Researcher: The starting design is a nanobody against a JAB domain-containing protein.

Target: MWKQEAEKHFQGCKPAEGCGLLAEKDGKEFFWPCKNLASHLDVEITFAIDPLDYAACEDSGAEVLAVIHSHVEGGAEPSEADKKNCRIFMLDWYIYSIQDDNWHYMETELC

Starting nanobody: DVQLQASGGGSVQAGGSLRLSCVASQNISSFEAMGWYRQVPGSQRERVALILGDFTFYAGSVEGRFTISRDNAKNSIYLQMNNLKPEDSAVYYCRAAGDEAYWGQGTQVTVSS

Folding the sequences together gives this model.
């Protein structure tokens, strides 16, 4: 299950927010772990998916369905920055709260 | 509101090149992201290329063949499309995004085999 794979990755990324992609190939959904480059970006972006990880996912023949990232502290509710990133990427978005052990889903149309 | 005008489409044989342009009616430096998308009839619009700050993202199908660029002085973004393939045929749209998002008019690209 892709959620369990994502949660494992996010635990390994602590204390930083982790990220990755929800992808599909041959009718199966799976989690594609990505590096979070936020430490190298402007403050308005709380995380940034490494473009090389994104490209590698598509090069594998998979279709990217959504972006996934974690909140270490606080709940799974999207921040204003999360909503902006959803709008920028035009992809559905999942947020996992490590603290609360729950998920939030945002459709790109709602961003 | 912001107006985006895309141009540069046309017909070309496979292996050829085209350069798309998108001109904004306002200063594009205020947008965090600029991008190109494409759509074939009956399908959803798909992302082709995105500039976000210093980063660029490309669809895997165009990686290494297409280059997105941004010229703030001319309020423009471009898509250089090299080694074009029939599957690149689509209507191409530019988009600007930040606190709000805006779409340009499409420009048709047709690649014949």
């Amino acid at each position: 299950m892709w959620k369990q794979e994502a949660e494992k990755h996010f635990q390994g990324c602590k204390p930083a927010e982790g990220c990755g992609l929800l992808a599909e190939k041959d009718g199966k959904e799976f989690f594609w772990p990505c590096k979070n480059l936020a430490s190298h970006l402007d403050v308005e972006i709380t995380f940034a998916i490494d473009p090389l990880d994104y490209a590698a996912c598509e090069d594998s023949g998979a279709e990217v369905l959504a972006v996934i990232h974690s909140h270490v502290e606080g709940g799974a509710e999207p921040s204003e920055a999360d909503k902006k990133n959803c709008r920028i990427f035009m992809l559905d978005w999942y947020i996992y709260s490590i603290q609360d052990d729950n998920w939030h889903y945002m459709e790109t149309e709602l961003c | 509101d912001v107006q985006l005008q895309a141009s540069g489409g046309g017909s070309v044989q496979a292996g050829g090149s085209l350069r798309l342009s998108c001109v904004a009616s306002q200063n594009i430096s205020s947008f965090e992201a600029m991008g190109w998308y494409r759509q074939v009839p009956g399908s959803q619009r798909e992302r082709v290329a995105l500039i976000l700050g210093d980063f660029t993202f490309y669809a895997g199908s165009v990686e290494g063949r297409f280059t997105i660029s941004r010229d703030n002085a001319k309020n423009s973004i471009y898509l250089q499309m090299n080694n074009l393939k029939p599957e690149d045929s689509a209507v191409y749209y530019c988009r600007a995004a930040g606190d709000e998002a805006y779409w340009g008019q499409g420009t048709q690209v047709t690649v014949s085999s």

How does it sit?

Modeller: Structures and outcomes here are computed rather than measured, with each replacement judged from a predicted interface. Numbering runs sequentially along each chain, not by an antibody scheme.

The binder's Ala33, Leu50, Leu52 and Ala97 gather around target Ile88 and Phe89 at a helix end, while its framework Tyr37 and Trp103 meet target Met90. In CDR3, Arg95 hydrogen-bonds to the target backbone at Arg87 and Ile88. CDR2's Phe55 and Phe57 lie against target Pro51, and CDR1's Glu32 forms a salt bridge with target Lys84.

Researcher: What does Phe55Tyr + Ala59Gly do in the binder's CDR2?

Modeller: Predicted binding is essentially unchanged, so the start remains the running best. Tyr55 keeps target Pro51 and exchanges Leu37 for Leu52, while Gly59 loses a faint contact with target Glu58. Binder Phe57 gains target Ala55, but it and binder Leu50 leave target Phe89. The gains and losses may roughly cancel.

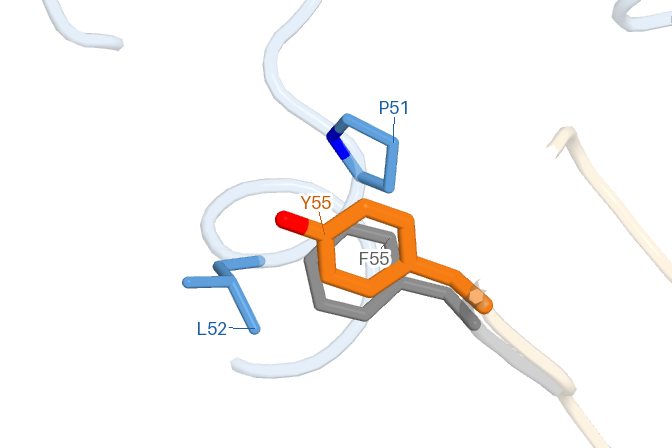
Phe55Tyr near target Pro51 and Leu52, with the old binder laid onto the new pose, the old side chain gray, the new orange and target residues blue. Only one of the repeated predictions is pictured each time, with dashes for its possible hydrogen bonds; the discussion ignores those that don't recur across predictions.

Researcher: And Leu52Trp + Tyr58Asp?

Modeller: Predicted affinity decreases, and the binder has no reliable placement. Its Leu52 sits against target Ile88 and Phe89, where tryptophan may be too bulky. Asp58 would also bring a negative charge near target Glu58, so either replacement could be responsible.

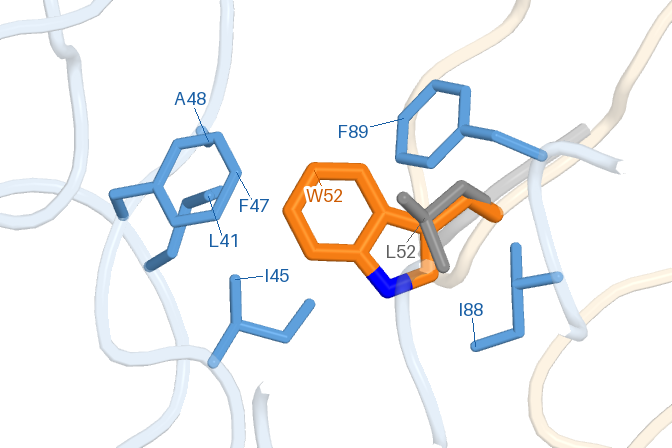
Leu52Trp laid onto the earlier pose, among target residues including Ile45, Ile88 and Phe89.

Researcher: How does Phe55Leu + Arg95Tyr + Glu100Arg fare?

Modeller: Predicted binding is greatly reduced, with the pose uncertain. Tyrosine probably cannot reproduce the hydrogen bonds from Arg95 to the target backbone, and Arg100 would put a positive charge near target Arg87. Leu55's share cannot be separated out.

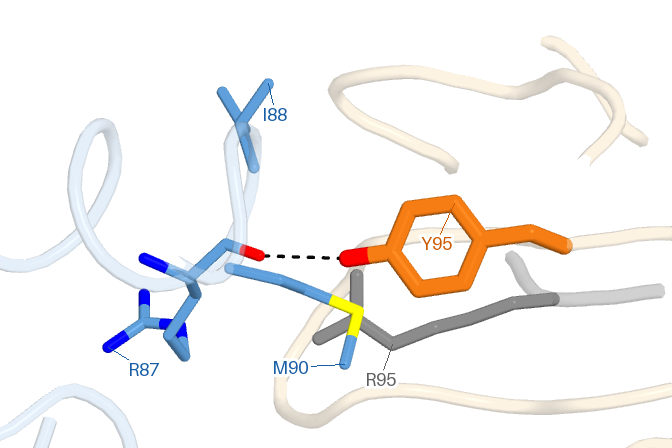
Arg95Tyr beside target Arg87, Ile88 and Met90.

Researcher: What about Glu32Trp + Leu50Tyr?

Modeller: Predicted affinity decreases sharply. No dependable pose emerges, but tryptophan cannot keep Glu32's salt bridge with target Lys84, and tyrosine may crowd the space where Leu50 meets target Phe89.

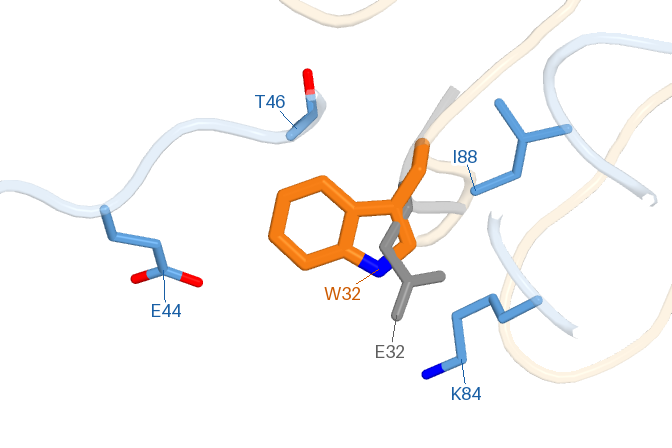
Glu32Trp with target Glu44, Thr46, Lys84 and Ile88.

Researcher: And the design with Glu32Ile + Ala33Trp + Ala59His?

Modeller: There is a large decrease in predicted affinity, and the arrangement is unresolved. Ile32 has no charge to offer target Lys84. Next to it in CDR1, Ala33 rests only a methyl group on target Ile88, so an indole ring plausibly overfills that spot.

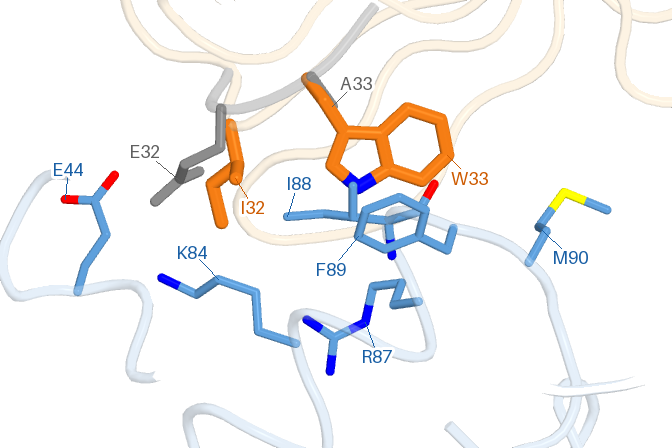
Glu32Ile + Ala33Trp laid onto the earlier pose, near target residues including Lys84 and Ile88.

Researcher: What follows from Leu50Asp + Phe55Thr + Arg95Gln?

Modeller: Predicted binding is much reduced, without a trustworthy pose. Judging from the starting contacts, Asp50 would bury a charge against target Phe89, Thr55 offers less surface to target Leu37 and Pro51, and the shorter, neutral Gln95 may not reach the target backbone.

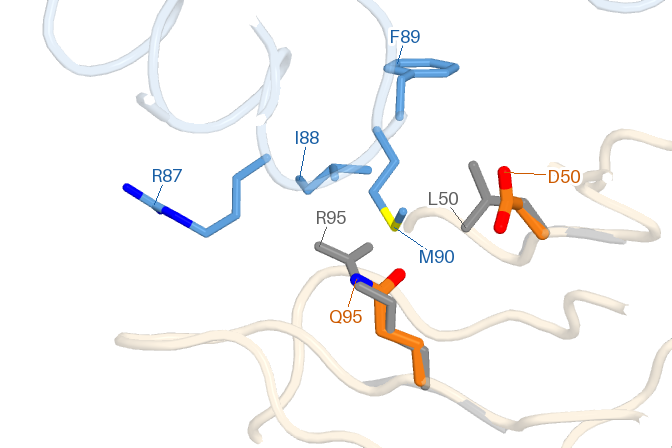
Arg95Gln + Leu50Asp laid onto the earlier pose, with target Arg87, Ile88, Phe89 and Met90.

Researcher: How about Phe57Val + Ala97Leu?

Modeller: Predicted affinity decreases steeply, and the binder's position is unclear. Phe57 spans target Pro51, Tyr54 and Phe89, probably too wide a patch for valine. Leu97 may have the opposite problem, adding bulk where alanine already meets target Ile88.

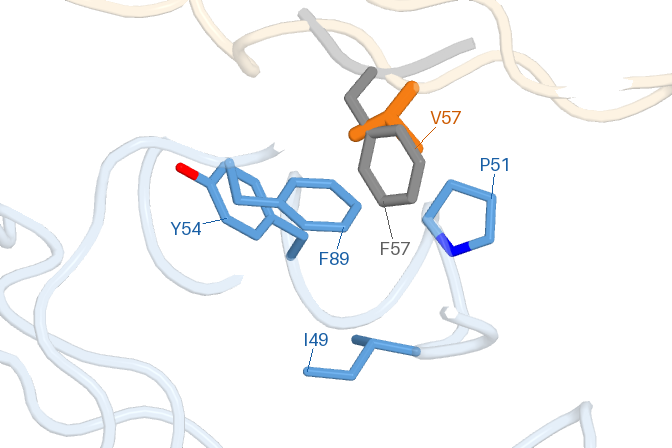
Phe57Val with target Ile49, Pro51, Tyr54 and Phe89.

Researcher: What does Glu32Asp + Tyr58Val + Ala97Ser give?

Modeller: Predicted binding is improved, and this design becomes the running best. Asp32 retains the salt bridge to target Lys84 on a shorter side chain, Ser97 still meets target Ile88, and Val58 only grazes target Glu58, as tyrosine does. Such similar contacts do not explain the gain.

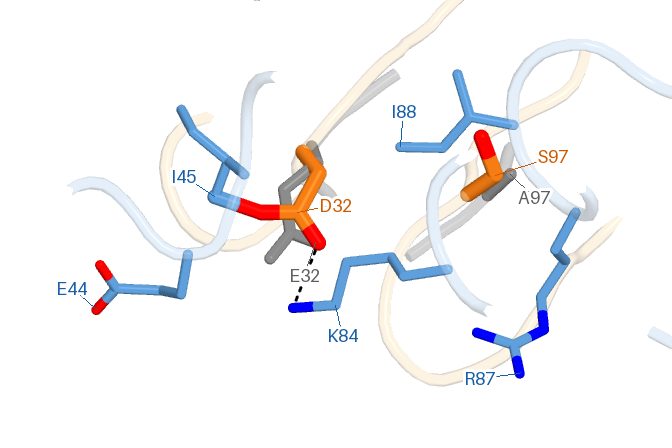
Glu32Asp + Ala97Ser near target residues including Lys84, Arg87 and Ile88.

Researcher: From there, what about Leu50Lys + Arg95Asp + Gly98Ser?

Modeller: Predicted affinity decreases greatly, leaving no credible pose. Lys50 would push a charge against target Ile88 and Phe89. Asp95 would face the target's backbone carbonyls with a negative group that cannot donate hydrogen bonds. Ser98 might also disturb the CDR3 backbone's bond to target Arg87.

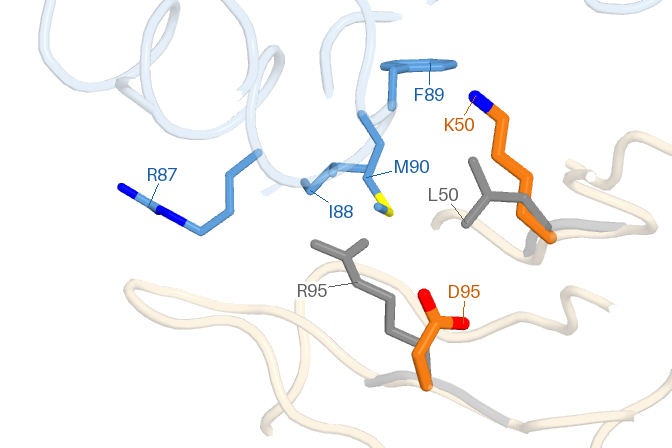
Leu50Lys + Arg95Asp laid onto the earlier pose, beside target Arg87, Ile88, Phe89 and Met90.

Researcher: And Leu52Trp + Arg95Lys?

Modeller: Predicted binding is strongly reduced, and the placement is doubtful. Lys95 keeps the charge but lacks arginine's broad guanidinium group for bridging the backbone of target Arg87 and Ile88. Trp52 may again crowd target Ile88 and Phe89, so lysine's own cost is unknown.

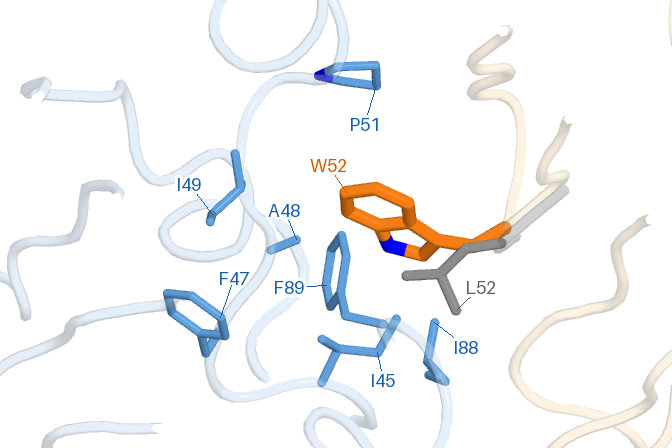
Leu52Trp among target residues including Ile45, Pro51, Ile88 and Phe89.

Researcher: What happens with Phe55Leu + Ser97Ala?

Modeller: Predicted affinity increases, and both replacements carry forward. Leu55 covers target Leu37 and Pro51 as phenylalanine does, and the restored Ala97 stays against target Ile88. Alanine may suit that nonpolar neighbour better than serine, though the contacts single out neither replacement.

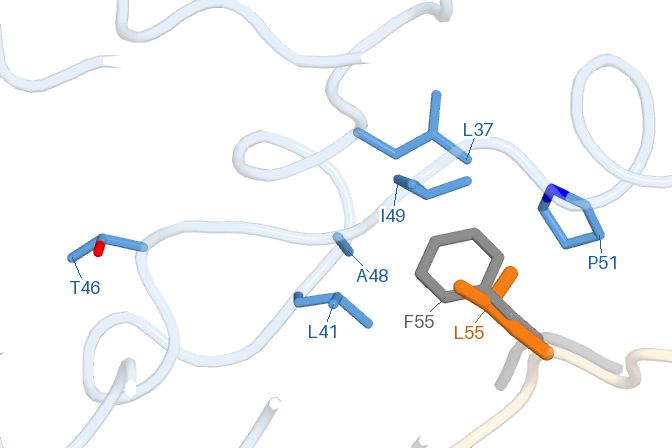
Phe55Leu near target residues including Leu37, Leu41 and Pro51.

Researcher: How does Thr56Asp + Phe57Tyr compare?

Modeller: Predicted binding is improved, making this the running best. Tyr57 keeps the ring's contacts with target Ile49, Pro51, Tyr54 and Phe89 and adds a hydrogen bond to Ile49's backbone. Binder Leu52 and Leu55 also gain target Ile45 and Leu41, respectively. Asp56 stays at the fringe of target Pro51, so the new hydroxyl is a plausible cause, although it is not tested alone.

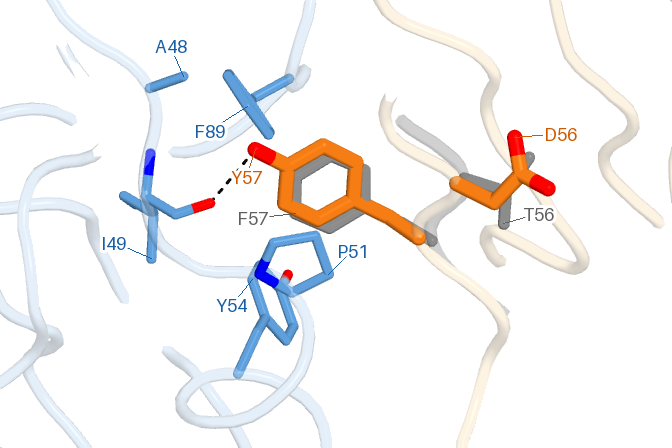
Phe57Tyr + Thr56Asp with target Ala48, Ile49, Pro51, Tyr54 and Phe89.

Researcher: What about Val58Tyr + Ala59Arg?

Modeller: Predicted affinity decreases. Both CDR2 positions merely brush target Glu58 before and after, with Arg59 forming no salt bridge, and Tyr58 adds only a glancing contact with target Ala55. The contacts leave the decrease unexplained.

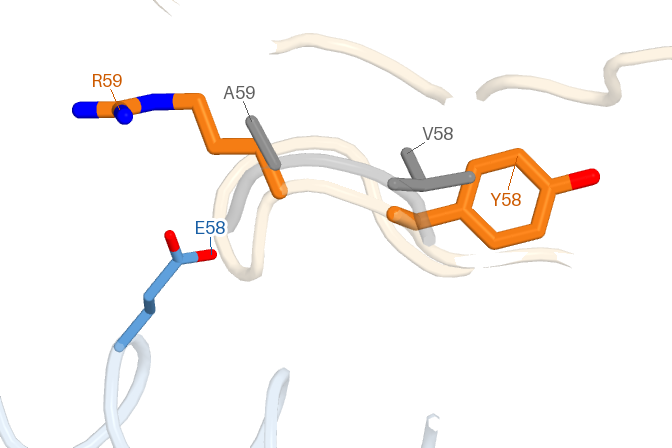
Val58Tyr + Ala59Arg beside target Glu58.

Researcher: And Ser30Asp + Val58Tyr?

Modeller: Predicted binding is reduced. CDR1 position 30 has no lasting target contact either way, Tyr58 again skims target Ala55 and Glu58, and binder Leu55 loses target Leu41. Val58Tyr is shared with the previous design, which suggests, without proving, that valine is preferable here.

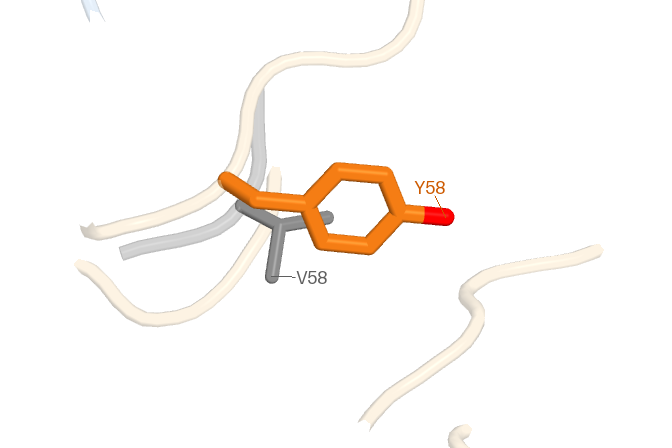
Val58Tyr, with no target residue close enough to be drawn.

Researcher: What comes of Leu55Phe + Ala59Arg + Ala101Asp?

Modeller: Predicted affinity increases, giving a new running best. With Val58 beside it, Arg59 now forms a salt bridge to target Glu58. Phe55 keeps target Leu37 and Pro51 and trades Leu41 for Ala48, while CDR3's Asp101 gives up contact with target Arg87. Binder Arg95 settles against target Ile88, though binder Leu50, Leu52 and Ala97 each lose some packing. The salt bridge may help, but the credit belongs to the combination.

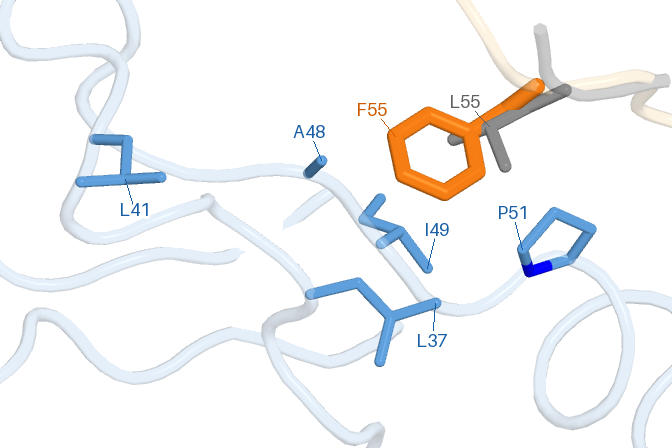
Leu55Phe with target Leu37, Leu41, Ala48, Ile49 and Pro51.

Researcher: How does Tyr57Asn + Arg59Ile do?

Modeller: Predicted binding is greatly reduced, and the pose shifts. Asn57 retains only target Pro51, losing the backbone hydrogen bond. Ile59 forfeits the salt bridge and moves onto target Pro51, Tyr54 and Phe89, while binder Ala33 and Leu52 come away from target Ile88. Filling the vacated patch from another position seems to pull the interface out of register.

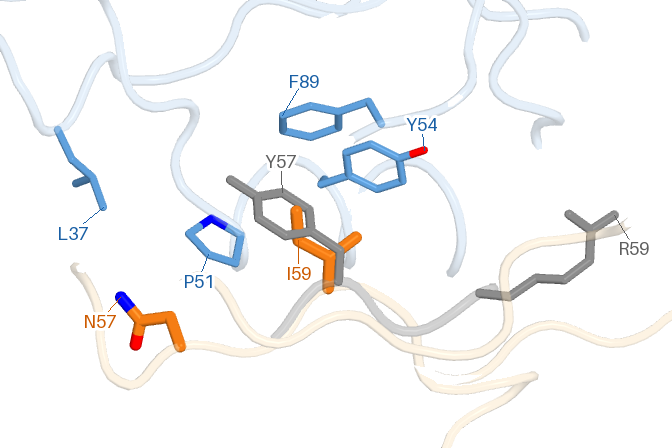
Tyr57Asn + Arg59Ile near target Leu37, Pro51, Tyr54 and Phe89, with the old binder laid onto the new pose.

Researcher: And Arg59His + Ala97Val?

Modeller: Predicted affinity is about the same, so the running best stands. His59 lies against target Glu58 without the salt bridge. Val97 makes fuller contact with target Ile88, and binder Leu50 regains target Phe89, so added packing may offset the lost charge pair.

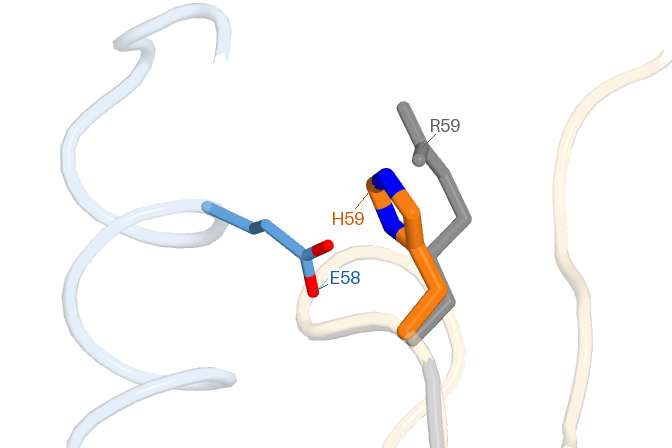
Arg59His beside target Glu58.

Researcher: What about Leu50Pro + Tyr57Pro?

Modeller: Predicted affinity decreases sharply, and no pose is convincing. Pro57 removes the aromatic ring and its hydroxyl from beside target Ile49. Leu50 has only marginal contact with target Ile88, but proline at either position could distort the CDR2 backbone.

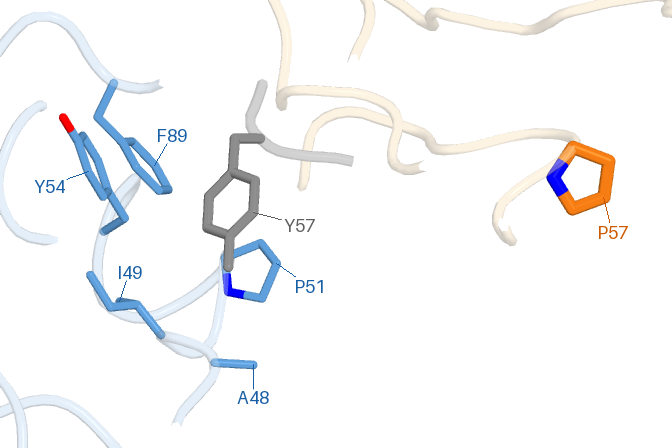
Tyr57Pro laid onto the earlier pose, near target residues including Ile49, Pro51, Tyr54 and Phe89.

Researcher: Which design is best overall?

Modeller: The one carrying Glu32Asp + Thr56Asp + Phe57Tyr + Tyr58Val + Ala59Arg + Ala101Asp. Its predicted binding is greatly improved over the start, and its interface is modelled with confidence.

Its sequence: DVQLQASGGGSVQAGGSLRLSCVASQNISSFDAMGWYRQVPGSQRERVALILGDFDYVRGSVEGRFTISRDNAKNSIYLQMNNLKPEDSAVYYCRAAGDEDYWGQGTQVTVSS

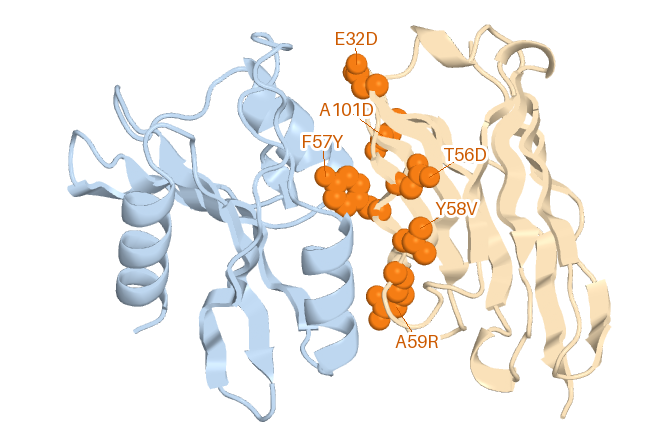
The whole final complex, with the target pale blue, the binder pale orange and side chains that differ from the start as orange spheres.

Researcher: What does this target want from a binder?

Modeller: The predictions favor close nonpolar cover of target Ile88, Phe89 and Met90, using a small Ala33, a medium-sized Leu52 and the framework aromatics Tyr37 and Trp103. They favor hydrogen bonds to the target backbone from Arg95 and from Tyr57, whose ring also spans target Pro51, Tyr54 and Phe89. Binder position 55 accommodates phenylalanine or leucine against target Leu37 and Pro51.

Around that core they favor complementary charges: an acid at binder position 32 for target Lys84, and binder Arg47 and Arg59 for target Glu58, with valine apparently preferable at binder position 58.

Because the replacements come in groups, what to avoid is an inference: large rings at binder positions 33, 50 and 52, charge or proline at 50, and loss of the acid at 32, the aromatic ring at 57 or the arginine at 95.